The target was a DUF1272 domain-containing protein from Pseudomonadota.

Target sequence: MRTPRPIPSPAQEIPMLALRPGCECCDRDLPPDSTEARICTYECTFCADCVENKLHGICPNCGGELVKRPRRPAAMLARHPASTERIHHPERCRNAA

Starting nanobody, numbered sequentially along the chain: QVQLVESGGRLVQTGGSLRLSCAASGDTLSIIEMGWFRQAPGKEREFVAAIYSLYGITYYADSVAGRFTISRDNAKNTVALQMNSLKPEDTAIYYCAAGSVLDIYDYEIYWGQGTQVTVSS

Backbone model:
């Protein structure tokens, strides 16, 4: 049984994940429905291959963990589209020799 | 600012073992990883091993995997490199390194002065 609650005052936006479109390391496409996107607490975005092979599960920008990005349901994605801001900083990604 | 002091480098025989140590001081709370690089005469500095502060995740260069073990004492801000089955090819100056993040995107790497490891035939 669910009880509806009033929405807070309309002057505030609901914060949400940006769902950034690319891996900061290799620039691979990471569309919002991808299962391969990983994010840190600041939503720096990387693909699973780079996280495993270059970053070892650690965000190079904050030092925090990288976890699987949740996917936005299709109806909500239509209302709140993913970000088009593409970030590529391969120099921050370490390659072990 | 982070200061790093290595110790433990010396002459050892092929097949021997050696333990290097590195102590960090200064802004140690900002350190997200510590590790070791090495430079042999006439070669570029190369990665050896690293350990992350988060969960103690480690990784190694292929040339030392299975022979070298990196470890960290978080209470003392020290990292150690246990080197076993040493080969003449491991002869190098070994440099401690620390990756530090004061704020998001502000990554800096700090280096020690190095400690000489020599592996004789």
């Amino acid at each position: 049984m669910r009880t509806p609650r009033p929405i807070p005052s309309p002057a505030q936006e609901i914060p949400m994940l940006a769902l950034r479109p690319g891996c900061e390391c290799c620039d691979r496409d990471l569309p919002p429905d991808s299962t391969e996107a990983r994010i840190c607490t600041y939503e720096c975005t990387f693909c699973a291959d780079c996280v495993e092979n270059k970053l070892h599960g650690i965000c190079p920008n904050c030092g925090g963990e990288l976890v699987k990005r949740p996917r936005r349901p299709a109806a909500m994605l239509a209302r709140h589209p993913a970000s088009t801001e593409r970030i590529h900083h391969p120099e921050r990604c370490r390659n072990a020799a | 600012q982070v200061q790093l002091v290595e110790s433990g480098g010396r002459l050892v025989q092929t097949g021997g073992s050696l333990r290097l140590s590195c102590a960090a001081s200064g802004d140690t709370l900002s350190i997200i990883e510590m590790g070791w690089f090495r430079q042999a005469p006439g070669k570029e500095r190369e990665f050896v091993a690293a350990i992350y502060s988060l969960y103690g995740i480690t990784y190694y260069a292929d040339s030392v995997a299975g022979r070298f073990t990196i470890s960290r004492d978080n209470a003392k801000n020290t990292v150690a490199l246990q080197m076993n089955s040493l080969k003449p090819e491991d002869t190098a100056i070994y440099y401690c390194a620390a990756g530090s993040v004061l704020d998001i995107y502000d990554y800096e790497i700090y280096w020690g002065q190095g400690t000489q490891v020599t592996v004789s035939s």

The structures and effects described here were computed, so they are plausible predictions that no measurement has verified.

With I104→L and Y107→A engineered into the binder's CDR3, the target was predicted to find it a looser partner. Neither the starting design nor this variant settled into a reliable pose, so contacts could not explain the decline. The starting design remained the current lead.

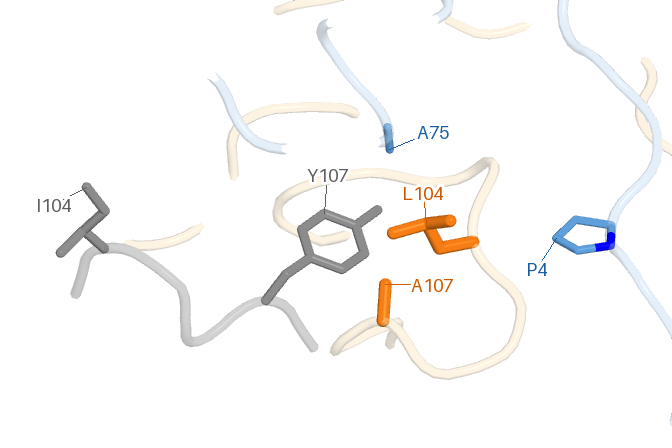
I104→L and Y107→A with target P4 and A75, the old binder laid onto the new pose; in close-ups, old side chains are gray, new ones orange and target residues blue. In every panel, a dashed line is a polar contact in that particular model; the text follows the consensus of the predictions, so the two can differ.

When it came to I57→T and Y59→H in CDR2 with G99→R in CDR3, predicted binding got better, and a credible pose emerged. Binder H59 rested against target H56, which T57 also grazed, while R99 reached lightly toward target P60, R92, R94, A96 and A97. The arrangement may have helped anchor both loops, though no single edit could be credited. This variant became the current lead.

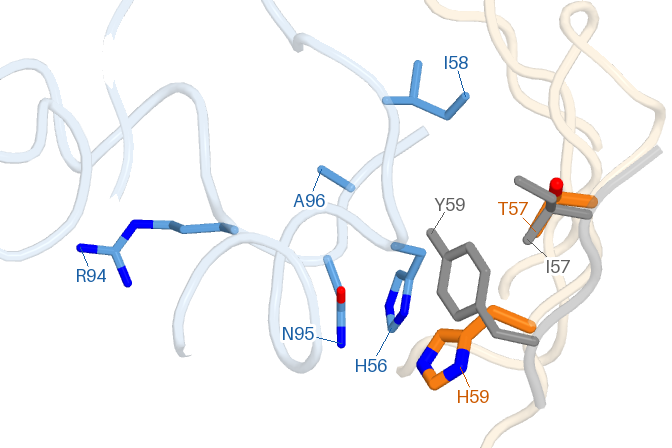
Y59→H and I57→T with target H56, I58, R94, N95 and A96.

For L54→I in CDR2 with A97→K in CDR3, the computed verdict was inconsequential. Binder L54 had lain against target I58, G64 and E65, whereas isoleucine kept only G64. At binder position 97, a faint touch on the target's own A97 gave way to equally faint ones on R94 and N95. The lost packing apparently mattered little, and neither edit was kept.

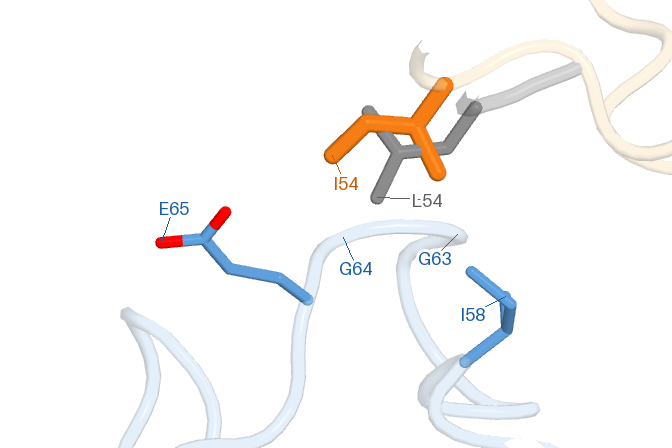
L54→I with target I58, G63, G64 and E65.

Given Y105→Q and Y107→D in CDR3, the binder was predicted to be a far looser partner. Binder Y105 had packed against target C44, N61 and R92, and Y107 against R92; without them, no dependable pose remained. Aromatic rings offer broad faces for an arginine to lie on, which these smaller polar groups probably could not replace, despite aspartate's complementary charge.

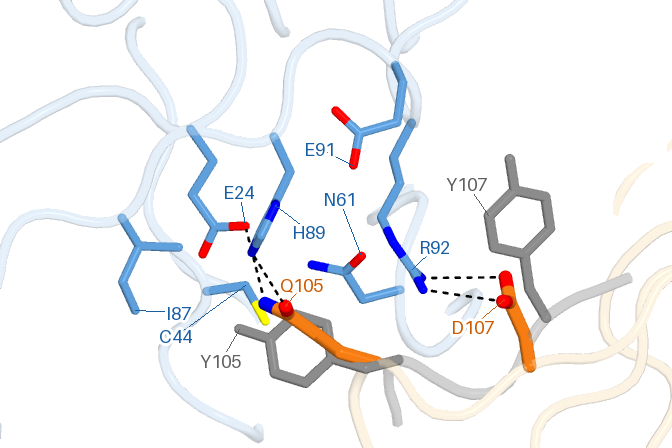
Y105→Q and Y107→D with target E24, C44, N61, H89 and R92.

With T57→Y in CDR2 and D103→H in CDR3, modelled binding stayed about where it was. Binder Y57 packed against and hydrogen-bonded to target H56, which threonine had only grazed, while position 103 lost its light touch on target N61. However, binder Y52 and H59 stopped packing on H56, so the tyrosine may merely have displaced its neighbours. The current lead stood.

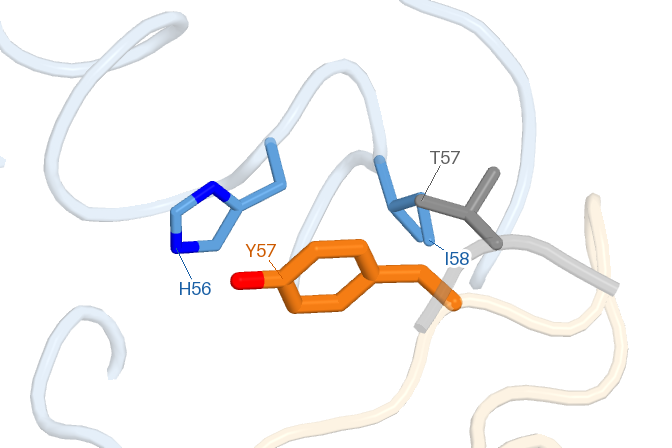
T57→Y with target H56 and I58.

The variant carrying L54→V in CDR2 and I104→F in CDR3 was predicted to be strongly detrimental. Binder L54 had contacted target I58, G64 and E65, and I104 had sat against Y42 and N61, but the pose now became unreliable. Valine shortened one side chain and phenylalanine enlarged the other; crowding at 104 was a plausible cause, though the pairing left this unresolved.

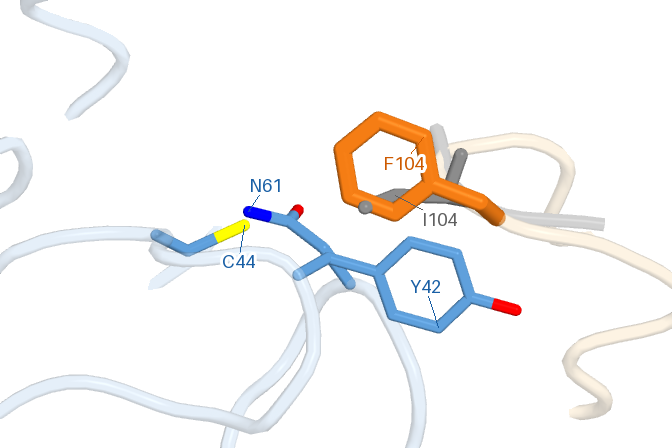
I104→F with target Y42, C44 and N61.

Once D103→P and I109→N were built into CDR3, the target was expected to find the binder a much looser partner. The old residues had only brushed target N61 and A97, respectively, so their contacts hardly explained why the pose dissolved. Proline restricts the backbone and asparagine removes hydrophobic surface, and either might have disturbed the loop's shape.

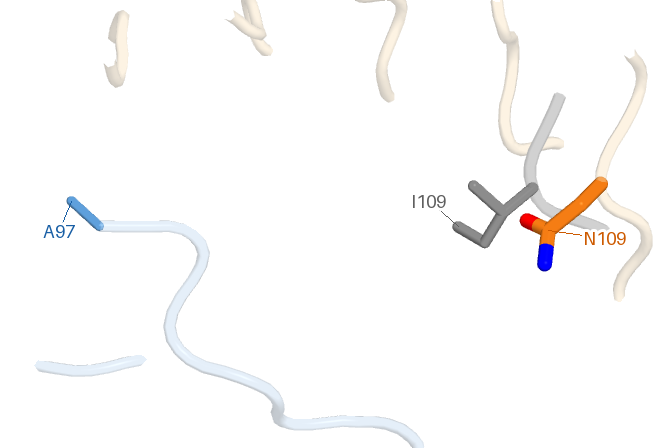
I109→N with target A97.

As for E33→R in CDR1 and Y55→K in CDR2, predicted binding improved. Binder E33 had packed on target A97, whereas arginine lightly touched R94 and N95. Binder K55 only skimmed target E65, giving up the tyrosine's hydrogen bond. Elsewhere, binder R99 hydrogen-bonded to the backbone of target R92, V101 packed on N61, and Y105 bonded to E24. The benefit may therefore have been indirect. Both edits entered the current lead.

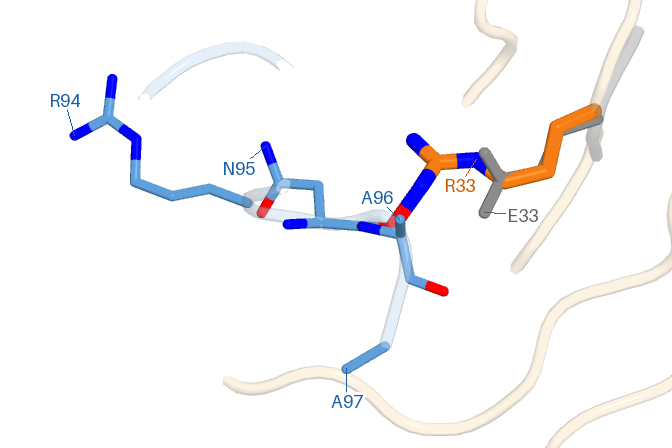
E33→R with target R94, N95, A96 and A97.

For I104→T with Y107→H, both in CDR3, the computed verdict was severely detrimental. Binder I104 had nestled against target Y42, C44 and N61, and Y107 against R92, but the variant had no trustworthy pose. Threonine branches like isoleucine yet is shorter and polar, which might suit that partly hydrophobic patch poorly. This variant alone could not assign blame.

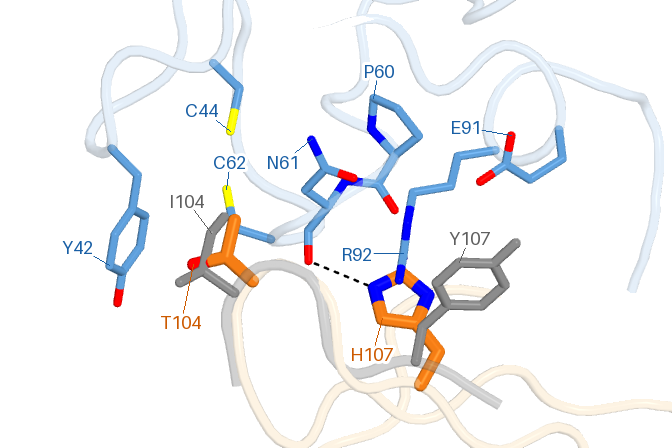
I104→T and Y107→H with target Y42, C44, N61, C62 and R92.

With V101→A and Y107→H engineered into CDR3, the binder became a tighter predicted partner. Binder A101 retreated to a slight touch on target N61. Where Y107 had simply packed on target R92, histidine hydrogen-bonded to it and to the backbone of N61, also packing against N61. Binder R33 gained a bond to the backbone of target A96, although R99 and Y105 lost their bonds to R92 and E24.

Histidine's compact ring can both donate and accept hydrogen bonds, and the smaller A101 may have made room for it. This variant became the current lead, casting suspicion on I104→T for the preceding decline.

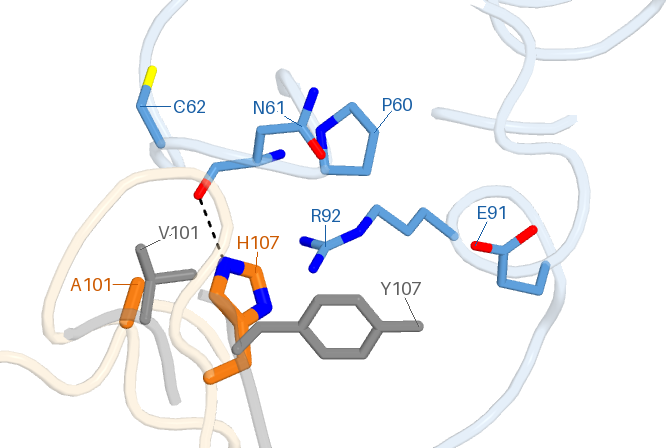
Y107→H and V101→A with target P60, N61, C62 and R92.

When A97→V was paired with I104→T in CDR3, modelled binding got much worse. Binder V97 packed more fully on target A97 than alanine had. But I104 had covered target Y42, N61 and C62 and made a backbone hydrogen bond to R92, and threonine retained only the N61 contact. That loss seemed to outweigh anything valine added.

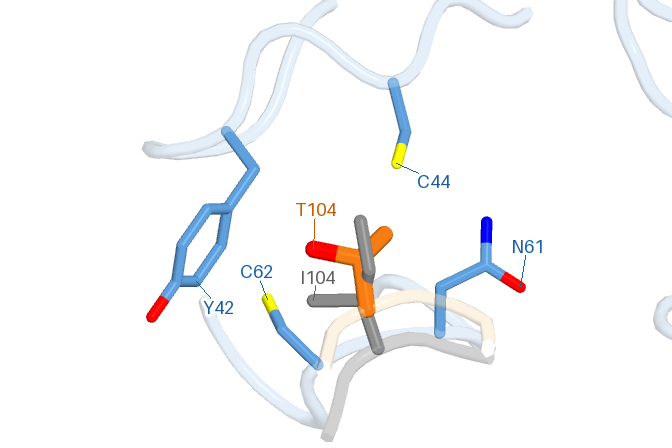
I104→T with target Y42, C44, N61 and C62.

The combination of K55→Y in CDR2 and I104→T in CDR3 was predicted to be highly detrimental. Binder K55 had no lasting contact in the current lead, and tyrosine restored the hydrogen bond to target E65. Yet T104 again held only target N61, losing Y42, C62 and the bond to R92. A polar gain in CDR2 apparently could not repay the loss in CDR3.

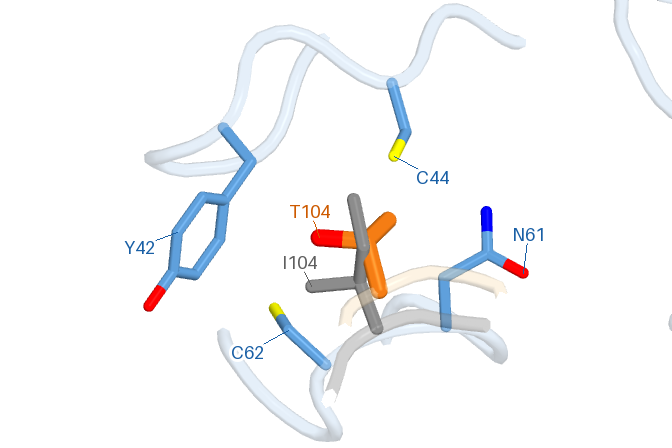
I104→T with target Y42, C44, N61 and C62.

Carrying I104→T and I109→V in CDR3, the binder was expected to be a looser partner. Binder V109 packed on target A97 just as isoleucine had. This time T104 kept target Y42 and the backbone bond to R92 but lost N61 and C62, which might explain the milder decline. Threonine at 104 had now fared badly with several different companions, suggesting that the site needed isoleucine's larger nonpolar surface.

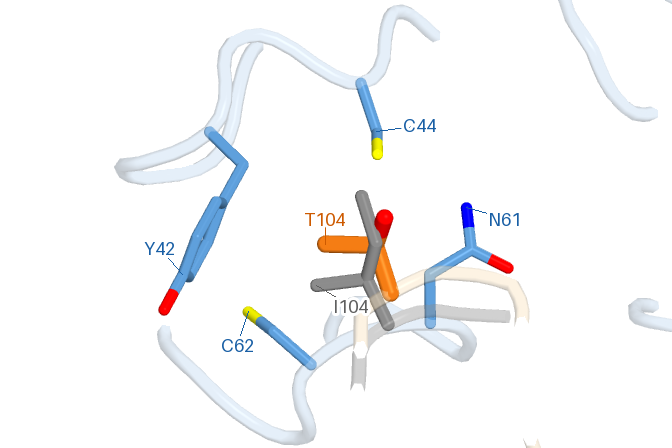
I104→T with target Y42, C44, N61 and C62.

In the case of L54→Q and K55→Y in CDR2, predicted binding got better. Binder Q54 gave up leucine's packing on target I58, G64 and E65 and only brushed G63. Binder Y55, replacing the unengaged lysine, took over I58 and G64, while Y52 gained target G63, T57 gained I58, and I32 moved from G63 to C62. Hydrogen bonds from binder H59 to target H56 and from I104 to R92 disappeared.

Glycines leave backbone exposed for a flat ring to lie on, and removing leucine may have freed that surface for tyrosine. Both edits joined the current lead, returning position 55 to its starting residue.

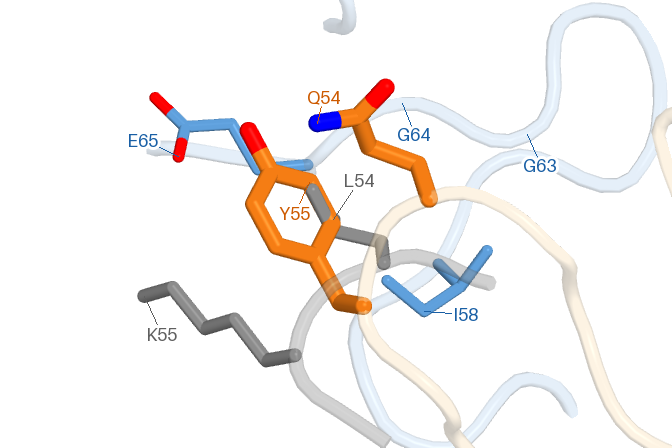
L54→Q and K55→Y with target I58, G63, G64 and E65.

For Y55→T in CDR2 with Y105→F in CDR3, the modelled verdict was strongly detrimental. Binder T55 kept target I58 but lost G64. Binder Y105 had hydrogen-bonded to target E24, packed on C44, N61 and H89, and bonded through its backbone to R92; phenylalanine merely packed on N61 and R92. The missing hydroxyl may have helped seat the ring, although the smaller residue at 55 could also have contributed.

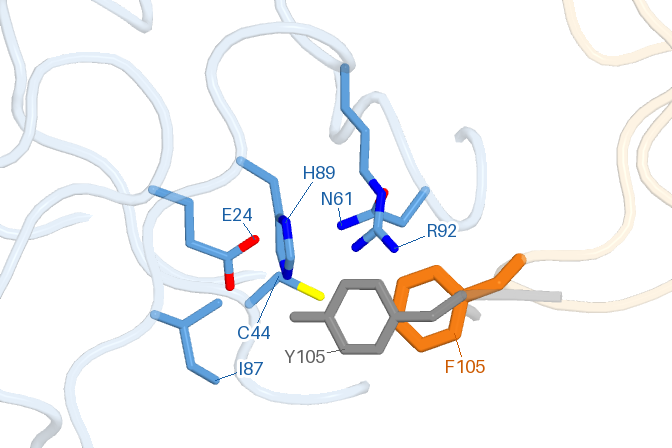
Y105→F with target E24, C44, N61, H89 and R92.

With R33→W in CDR1 and R99→F and I109→M in CDR3, the target was predicted to find the binder a far looser partner. Binder R33 had hydrogen-bonded to the backbone of target A96 and A97, R99 had bonded to that of A97, and I109 had packed on A97. No convincing pose survived. Removing R99 eliminated a like-charge pairing with target R92, but the aromatic replacements probably could not reproduce the arginines' hold on the tail.

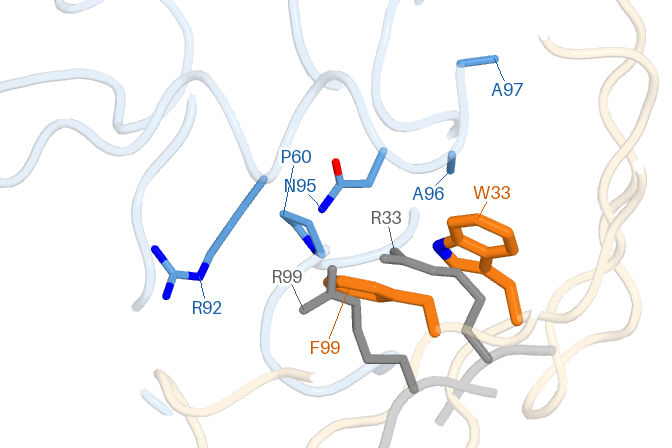
R99→F and R33→W with target P60, R92, N95, A96 and A97.

When it came to Y52→S in CDR2 and Y105→Q in CDR3, computed binding got much worse. Binder S52 lost tyrosine's packing on target I58 and G63. Binder Q105 packed on target N61 and R92 and hydrogen-bonded to both, the former backbone to backbone, but abandoned E24, C44 and H89. The pose shifted, and binder Y55 left target I58. New hydrogen bonds seemed a poor substitute for the aromatic surfaces.

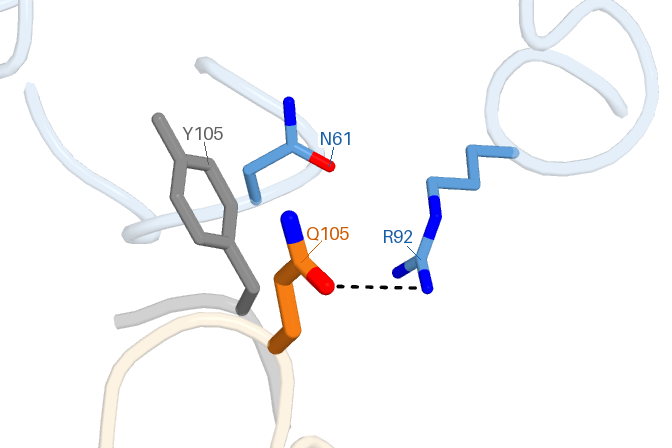
Y105→Q with target N61 and R92, the old binder laid onto the new pose.

The variant with Y52→F in CDR2 and Y105→H in CDR3 was predicted to be detrimental. Binder F52 kept target I58 but lost G63, while H105 only grazed target N61 and R92, giving up tyrosine's contacts with E24, C44 and H89. Retaining rings may have softened the decline, but histidine seemed too short to span the site. The current lead was unchanged.

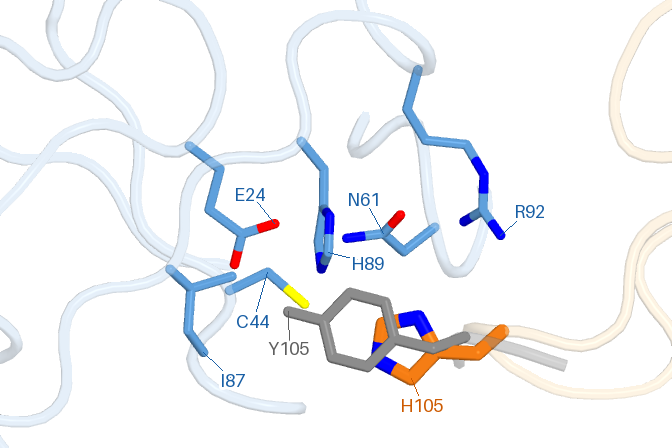
Y105→H with target E24, C44, N61, H89 and R92.

The best design overall carried E33→R, L54→Q, I57→T, Y59→H, G99→R, V101→A and Y107→H. It was predicted to bind far better than the start, with moderate confidence in its interface.

Final sequence: QVQLVESGGRLVQTGGSLRLSCAASGDTLSIIRMGWFRQAPGKEREFVAAIYSQYGTTHYADSVAGRFTISRDNAKNTVALQMNSLKPEDTAIYYCAARSALDIYDHEIYWGQGTQVTVSS

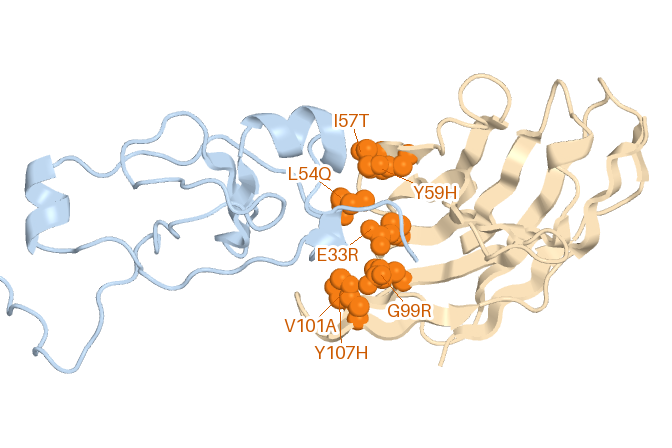
The whole final complex, with the target pale blue, the binder pale orange and side chains that differ from the start as orange spheres.

The predictions favored a CDR3 fitted around target N61 and R92: isoleucine at binder 104 against target Y42, C44, N61 and C62, tyrosine at 105 reaching E24 and H89, and histidine at 107, alongside a small residue at 101, bonding to the N61 backbone. In CDR2, they favored tyrosines at 52 and 55 over target I58, G63 and G64, accompanied by glutamine at 54, with T57 against target I58 and H59 against L55, H56 and N95. The target's tail, N95 to A97, was best met by binder arginines at 33 and 99 bonding to its backbone, with packing from I109 and framework residues F37, F47 and W111.

Because edits came in groups, individual preferences remained inferences. The predictions argued most consistently against threonine at binder 104 and against replacing Y105. More tentatively, they disfavored other substitutes at 104, small residues at 52 or 55, alanine or aspartate at 107, aromatics at 33 and 99, proline at 103 and asparagine at 109.